Side-chain swaps in an antibody Fv modelled against a Pantoea DUF4222 protein

A surface that mixes arginines with aromatic and aliphatic side chains sets a binder two tasks. It must cover the nonpolar groups while finding partners for any charges and backbone amides that it shields from water. The target here, a DUF4222 domain-containing protein from Pantoea, presents such a surface across its strands and adjoining loops. All structures and effects on binding described below are computed predictions, not laboratory measurements.

Target sequence: MITVTECQFLDNGERRIYTLTDSSTVVECPRFPGRTRFRFYDSRNRAIYDRSSCTAMKKGVEQFKKMRGIRS

Starting Fv: VH: QVQLQESGPGLVKPSETLSLTCTVSGGSISGYFWSWIRQPPGKGLEWIGYINTRGVTDYNPSLKSRVTISVDTAKNQFSLNLNSVTAADTAVYYCARSSGLLGSREGLLGNGDVWGQGTPVTVSS VL: DIVMTQSPLSLPVTPGEPASMSCRSSQSLEDYGVGPELDWYLQKPGQSPQLLIYLIAFRASGVSDRFSGSGSGTNFTLKISRVEAEDVGVYYCMQDLLNIFTFGPGTKVDIK

The predicted pose of the binder on its target:
């Protein structure tokens, strides 16, 4: 189960950094539309493009945002 | 505070191996990606590759067959070997700390991007 | 194979005036379901390159708010709201796609 352990909001929420339980990270830039909003990095900070990994990480972020009342 | 300095021979004969070392001072080599970039005289920048201290590497596909980047954490150094050089490999070679784009927390707060001053290398007989 | 292009290749400017330059990628990161990773670098005469803008639009530490970046898909723009003499140099865009970094050919900015 991959979930958010740490969240950092920068630039008035325009850059949001989510650290996950496996030490991977998701960077969200809400000003960018659709798929361009998210960037995904593994625990070694290398960019991830694998669909199933990115979907799991994004799902973890979306669940965290719902639980904390964080708007899109 | 963090400084990078390239070192190595300025003249290399064709077909030989170009070997450069970048020494990192004022900070730890761990936790970052470290890159080599080159610039032929009067031309643009070309990324060669990167490494981190866990041995993760990616190389420019046009150079991949000839390039090896390595790290020595005990010496706080990383190195470039470029095999079988030709005149086309004549350039200024830079070492740099890559940040920002790789999702590191440091890069997102202060980007942490740092470059050496560059070292000219001429490939000539 | 990813090709980065920049326009114009040479940009003469007058201090105090705005300036704009563009970068185009032959391939979009949107095709991989993620946001583009696009940086801008400035290389002043006789100096090493320095990061100006990362993630399309975010200024690096210490970079003047005169610089702004924008763009999406394959088209990206760097703007200088008021050019100063110290802005002279070559501006490179760089894209990270599949962990491969590709620089554009550069836009040379000269002050007249």
């Amino acid at each position: 189960m991959i979930t958010v352990t740490e969240c950092q909001f920068l630039d008035n929420g325009e850059r949001r950094i989510y650290t996950l339980t496996d030490s991977s990270t998701v960077v969200e830039c809400p000003r960018f539309p659709g798929r361009t909003r998210f960037r995904f990095y593994d625990s070694r900070n290398r960019a991830i493009y694998d669909r199933s990994s990115c979907t799991a990480m994004k799902k973890g972020v979306e669940q965290f945002k719902k639980m904390r009342g964080i708007r899109s | 505070q963090v400084q990078l300095q390239e070192s190595g021979p300025g003249l290399v004969k064709p077909s030989e191996t170009l070997s450069l070392t970048c020494t990192v001072s004022g900070g730890s080599i761990s936790g970052y990606f470290w890159s080599w970039i080159r610039q032929p005289p009067g031309k643009g920048l070309e990324w060669i590759g990167y490494i981190n201290t866990r041995g993760v590497t990616d190389y420019n596909p046009s150079l991949k067959s000839r390039v090896t980047i390595s790290v020595d954490t005990a010496k706080n150094q990383f190195s470039l070997n470029l095999n079988s050089v030709t005149a086309a490999d004549t350039a200024v070679y830079y070492c740099a700390r890559s940040s920002g784009l790789l999702g590191s927390r440091e890069g997102l707060l202060g980007n942490g991007d740092v470059w050496g001053q560059g070292t000219p290398v001429t490939v000539s007989s | 194979d990813i090709v980065m292009t920049q326009s114009p290749l040479s940009l003469p400017v007058t201090p105090g005036e705005p300036a704009s330059m563009s970068c185009r990628s032959s391939q979009s990161l949107e095709d991989y379901g993620v946001g583009p990773e696009l940086d801008w670098y400035l290389q002043k005469p006789g100096q090493s390159p320095q990061l100006l803008i990362y993630l399309i639009a975010f200024r690096a530490s210490g970079v003047s708010d005169r610089f702004s970046g924008s763009g999406s898909g394959t088209n990206f723009t760097l703007k200088i709201s008021r050019v100063e003499a110290e802005d002279v140099g070559v501006y490179y865009c760089m894209q990270d796609l599949l962990n491969i970094f590709t620089f554009g050919p550069g836009t040379k900015v000269d002050i007249k």

Binder residues are labelled heavy or light, and numbering runs sequentially along each chain. In the starting model, light CDR1 lies along target R35 to Y41, light CDR2 faces target R15, C29 and F32, and light CDR3 and heavy CDR2 share the target loop from R44 to Y49. Each trial makes one swap in the parent, meaning the best design so far.

Trial 1 makes the swap light G35N in CDR1, where the glycine forms backbone hydrogen bonds with the backbone of target R35 and F38. Introducing it is predicted to lower binding, and the parent is kept. The variant cannot be placed reliably on the target, so its contacts are unknown. One possibility is that a polar amide finds no suitable partner here and unsettles the backbone pairing.

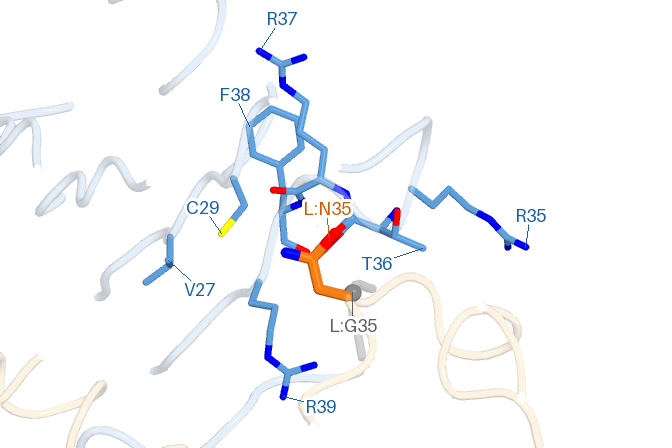
Light G35N near target R35, F38 and R39, with the old side chain gray, the new one orange and target residues blue. Dashes in these pictures mark polar contacts in a single prediction; the text follows the consensus of the predictions, so the two can differ.

Trial 2 tests heavy L102M in CDR3, where the leucine has no consistent contact with the target. Predicted binding strength seems higher than for the parent, and the variant becomes the new parent. The methionine makes no lasting contact either. Elsewhere, heavy L108 comes to rest against target V27, and light E37 loses its hydrogen bond to target Y41. A shift in the heavy CDR3 loop may be involved, but the contacts give no clear explanation.

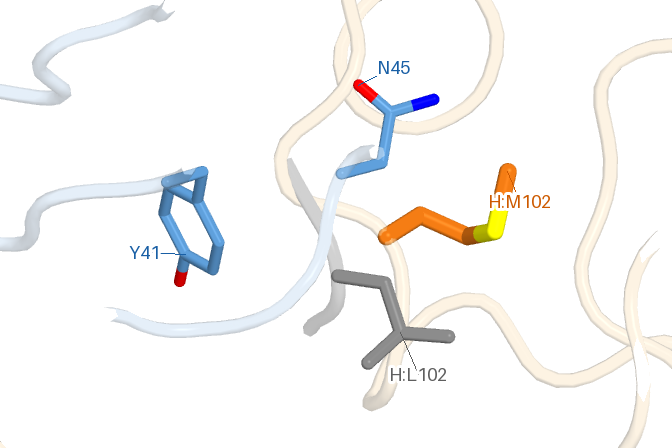
Heavy L102M, shown with target Y41 and N45.

Trial 3 tests light G33V, replacing a CDR1 glycine that only grazes target R35. This variant is modelled as a weaker binder than the parent and is set aside. The valine meets target R51 and C54, and the backbones of light E30 and Y32 gain hydrogen bonds to target R35. However, light G35 loses its backbone pairing with target F38, and heavy L108 leaves target I17 and V27. The branched side chain seems to make its new contacts at the expense of more useful ones.

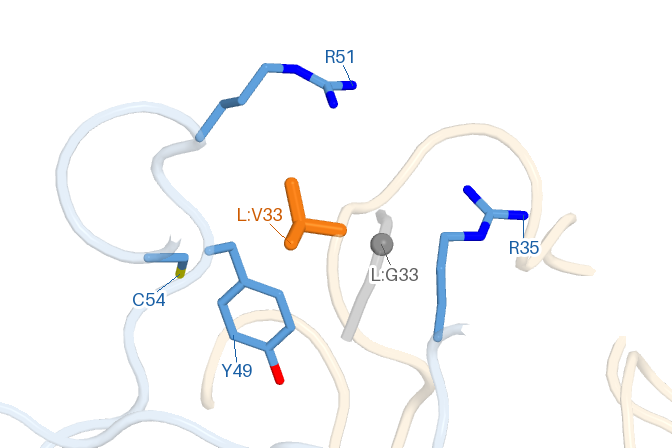
Light G33V, shown with target R35, Y49, R51 and C54.

Trial 4 tests light N99E in CDR3. The asparagine lies against target R46 and A47 and hydrogen bonds to the backbone of the latter. Applied to the parent, the swap strongly disfavors binding in the prediction and is dropped. No dependable pose emerges. Although glutamate might seem a natural partner for the nearby arginine, it is longer than asparagine and cannot donate a hydrogen bond, so loss of the link to the target backbone is a plausible cause.

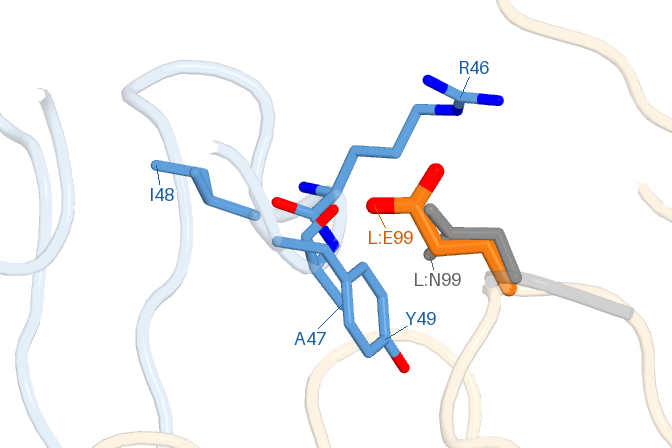
Light N99E laid onto the parent's pose, with target R46, A47, I48 and Y49.

Trial 5 tests light I56V in CDR2, where the isoleucine rests on target F32. Put simply, the swap is expected to make this binder hold the target more tightly, and it is carried forward. Valine, one carbon smaller, only brushes that ring. Target R39 changes partners, gaining a salt bridge with light D96 and a hydrogen bond from the backbone of light G35 while losing its contacts with light P36 and L55. Heavy R54 also gains a hydrogen bond to the backbone of target S43. The benefit probably comes from this resettling of the interface more than from the valine's own contact.

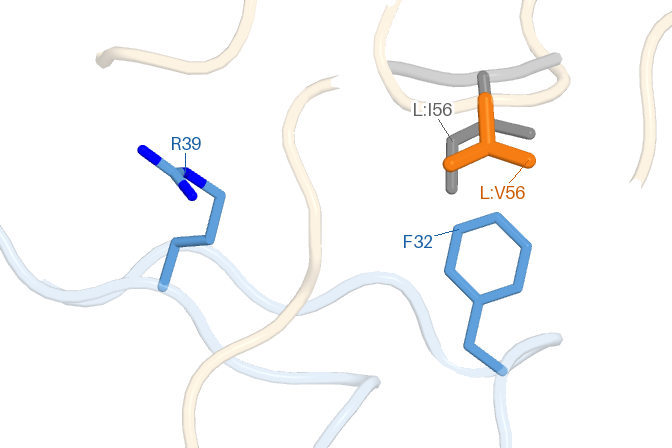
Light I56V, shown with target F32 and R39.

Trial 6 tests light G35L. In the current parent, the backbone of this glycine pairs with that of target F38 and hydrogen bonds to target R39. By prediction, the variant may well bind more tightly than the parent, which it replaces. Leucine keeps both backbone interactions and nestles among target C29, F32, R37, F38 and R39. In addition, light P36 reaches target F32, heavy F33 reaches target R46, and the backbone of light D96 bonds to target R39. The position evidently has room for a side chain. Since asparagine is similar in size and fares poorly, nonpolar character is the likely advantage.

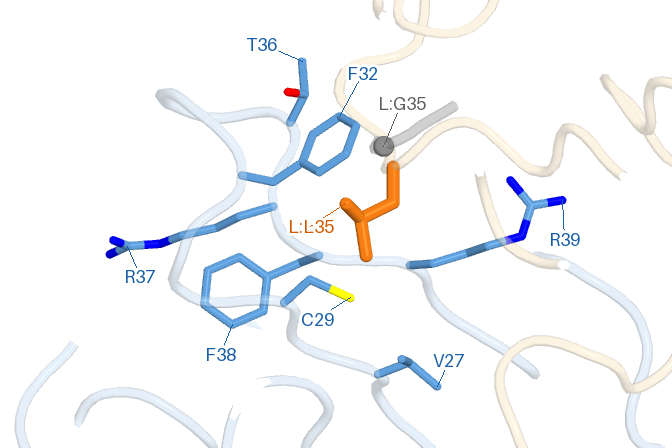
Light G35L, shown with target C29, F32, R37, F38 and R39.

Trial 7 tests heavy M102L, restoring the starting residue where methionine has no regular target partner. Introducing it is predicted to leave binding about the same, so the parent keeps methionine. Leucine again makes no steady contact, and heavy F33 parts from target R46. The earlier advantage of methionine apparently depends on the rest of the design, which has since changed in the light chain.

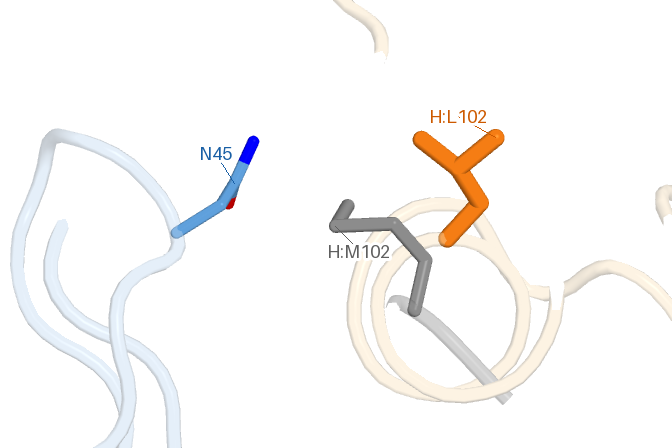
Heavy M102L, shown with target N45.

Trial 8 tests light D96S in CDR3, where the aspartate holds target R39 through a salt bridge and a backbone hydrogen bond. Computed binding strength seems lower than for the parent, and aspartate stays. The serine's backbone bonds to target Y49 instead, while light L35 loses contact with target R37 and light N99 no longer packs against target A47. A neutral hydroxyl cannot balance the charge on target R39, which probably accounts for the decline.

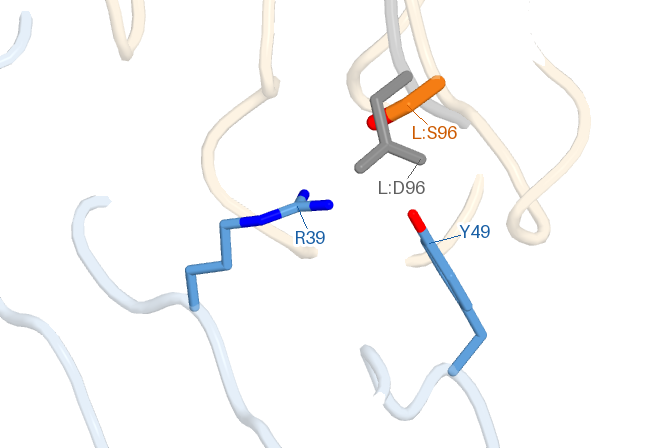
Light D96S, shown with target R39 and Y49.

Trial 9 tests heavy N52R in CDR2, where the asparagine hydrogen bonds to the backbone of target R44. The variant is modelled as a roughly equally effective binder, and the parent is unchanged. The new arginine lies against target R44 without that bond. Added surface contact may offset both the lost bond and the closeness of two positive charges.

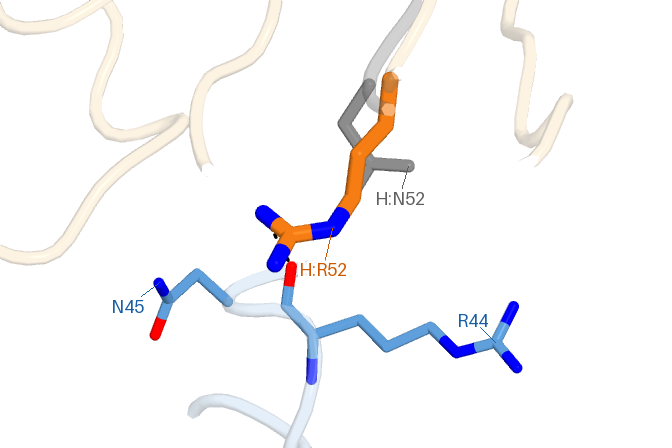
Heavy N52R, shown with target R44 and N45.

Trial 10 tests light E30H in CDR1, where the glutamate makes only glancing contact with target T36. Applied to the parent, the swap is predicted to disfavor binding sharply and is discarded. Histidine touches the same residue just as lightly, while heavy F33 slips from target R46 and light P36 from target F32. These changes do not explain so large a drop. The glutamate may contribute longer-range attraction to the arginine-rich surface or help shape its own loop.

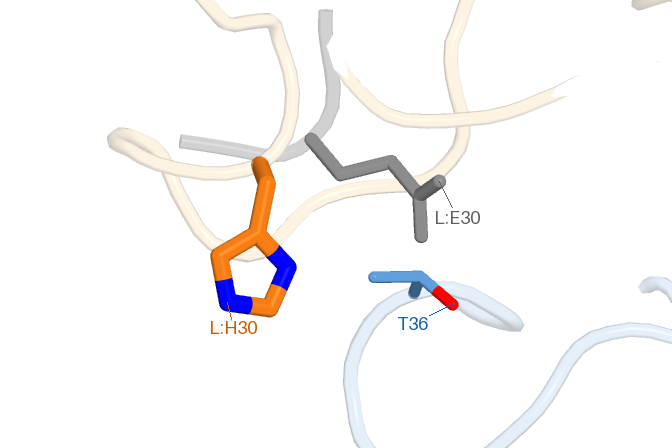
Light E30H, shown with target T36.

Trial 11 tests heavy L108Y in CDR3, where the leucine sits against target I17. In short, the swap makes the modelled binder hold the target less tightly, and leucine is retained. Tyrosine forms a hydrogen bond to target Y41 but gives up the contact with target I17, and heavy F33 loses target R46. An aliphatic side chain seems to suit this nonpolar patch of strand better than a larger ring with a polar tip.

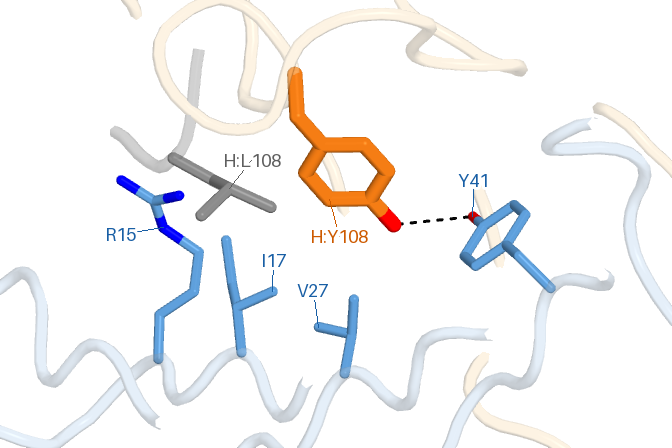
Heavy L108Y with the parent laid onto the new pose, showing target R15, I17, V27 and Y41.

Trial 12 tests heavy G31L in CDR1, where the glycine just reaches target N45. The prediction suggests that this variant may well bind as tightly as the parent, which stays in place. Leucine finds no stable partner, so its extra nonpolar surface presumably goes unused. Heavy F33 loses target R46 here too, as in trial 7, suggesting that this contact matters little by itself.

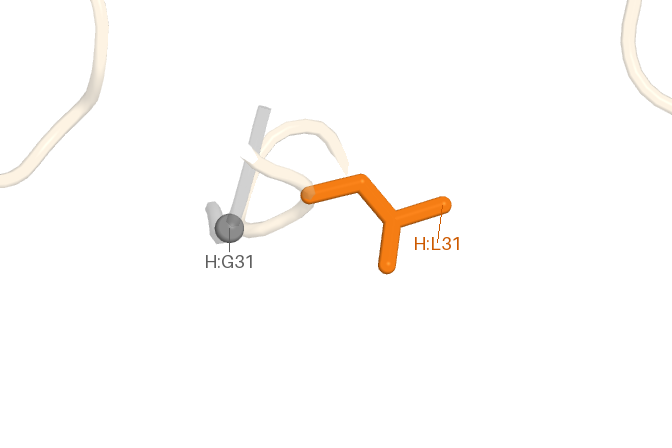
Heavy G31L, with no target residue near enough to be drawn.

Trial 13 tests light L98Y in CDR3. The leucine presses against target Y49 and hydrogen bonds to it through its own backbone. Introducing tyrosine is expected to lower binding, and the swap is not kept. The ring still contacts target Y49, but the hydrogen bond is gone. Light F58 gains target R31, whereas light L35 loses its packing with target F38 and light P36 with target F32. The bulkier residue may displace CDR3 enough to loosen neighbouring CDR1.

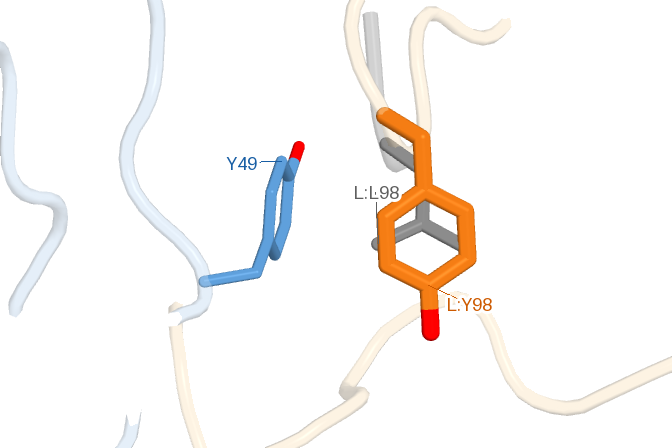
Light L98Y, shown with target Y49.

Trial 14 tests heavy E106Q in CDR3, where the glutamate has no persistent target contact. Predicted binding strength seems lower than for the parent, so glutamate remains. Glutamine merely skims target I17 and N45, and heavy F33 loses target R46, neither of which explains the result. Because the swap removes a negative charge with little change in shape, weaker attraction to the positively charged target is a reasonable inference.

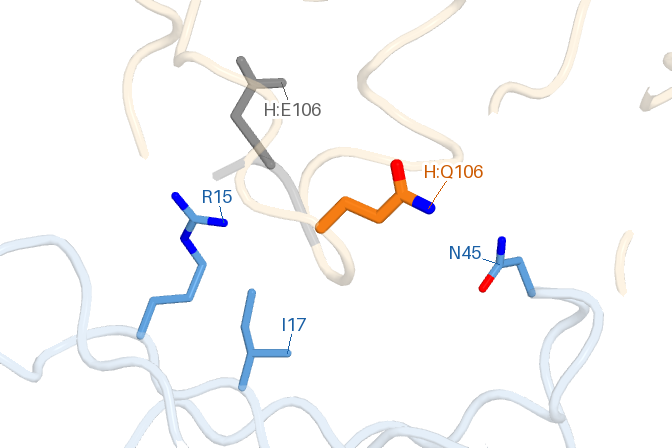
Heavy E106Q, shown with target R15, I17 and N45.

Trial 15 tests light N99I, at the asparagine that contacts target R46 and A47 and bonds to the latter's backbone. This variant is predicted to be a much weaker binder than the parent and is set aside. Its placement is too uncertain for contacts to be read. Isoleucine and glutamate differ greatly, but neither side chain can donate a hydrogen bond, which supports a specific role for the asparagine amide.

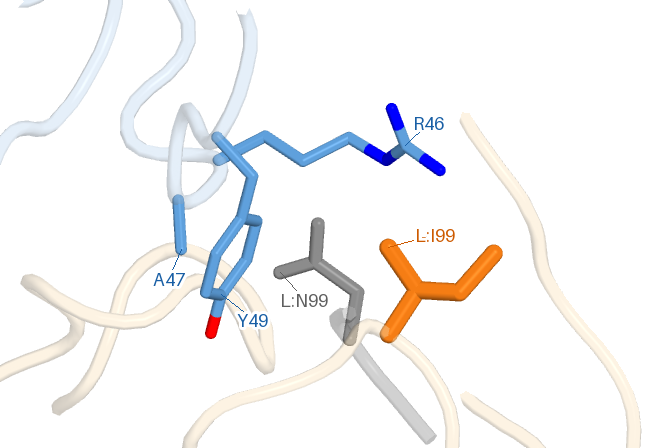
Light N99I laid onto the parent's pose, with target R46, A47 and Y49.

The best design overall is the one from trial 6, carrying heavy L102M, light I56V and light G35L. It is predicted to bind far better than the starting Fv, and its interface is modelled with confidence.

Final Fv: VH: QVQLQESGPGLVKPSETLSLTCTVSGGSISGYFWSWIRQPPGKGLEWIGYINTRGVTDYNPSLKSRVTISVDTAKNQFSLNLNSVTAADTAVYYCARSSGLMGSREGLLGNGDVWGQGTPVTVSS VL: DIVMTQSPLSLPVTPGEPASMSCRSSQSLEDYGVLPELDWYLQKPGQSPQLLIYLVAFRASGVSDRFSGSGSGTNFTLKISRVEAEDVGVYYCMQDLLNIFTFGPGTKVDIK

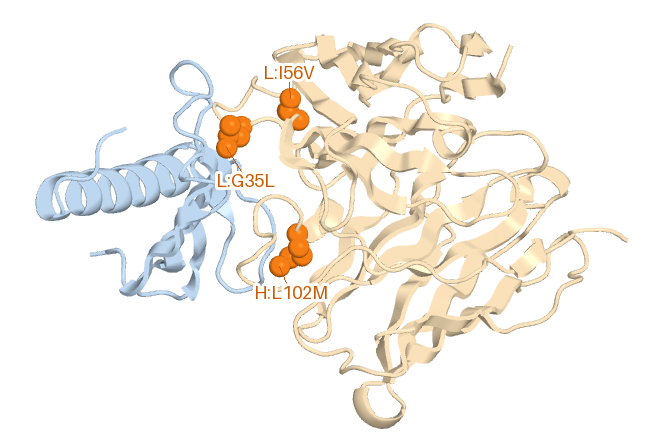
The whole final complex, with the target pale blue, the binder pale orange and side chains that differ from the start as orange spheres.

The predictions favor an interface carried largely by the light chain. At light 35 they favor a nonpolar leucine that fills the space by target C29, F32 and R37 to R39 while preserving the backbone pairing, with glycine kept at light 33 and a compact valine at light 56. In light CDR3 they favor an acid at 96 for target R39, leucine at 98 for target Y49, and asparagine at 99 for the backbone of target A47. The heavy chain adds an aliphatic L108 against target I17. Heavy D58 pairs with target R46, and light Y54 and F58 cover target R15, although no trial tests these residues.

The predictions also favor keeping the acids at light 30 and heavy 106, despite their scant direct contact. Heavy 31 and 52 tolerate the swaps tried, and heavy 102 accepts either leucine or methionine in the final design. The changes to avoid are removing the acids at light 30, light 96 or heavy 106, replacing the amide at light 99, placing asparagine at light 35 or valine at light 33, and enlarging light L98 or heavy L108 to tyrosine.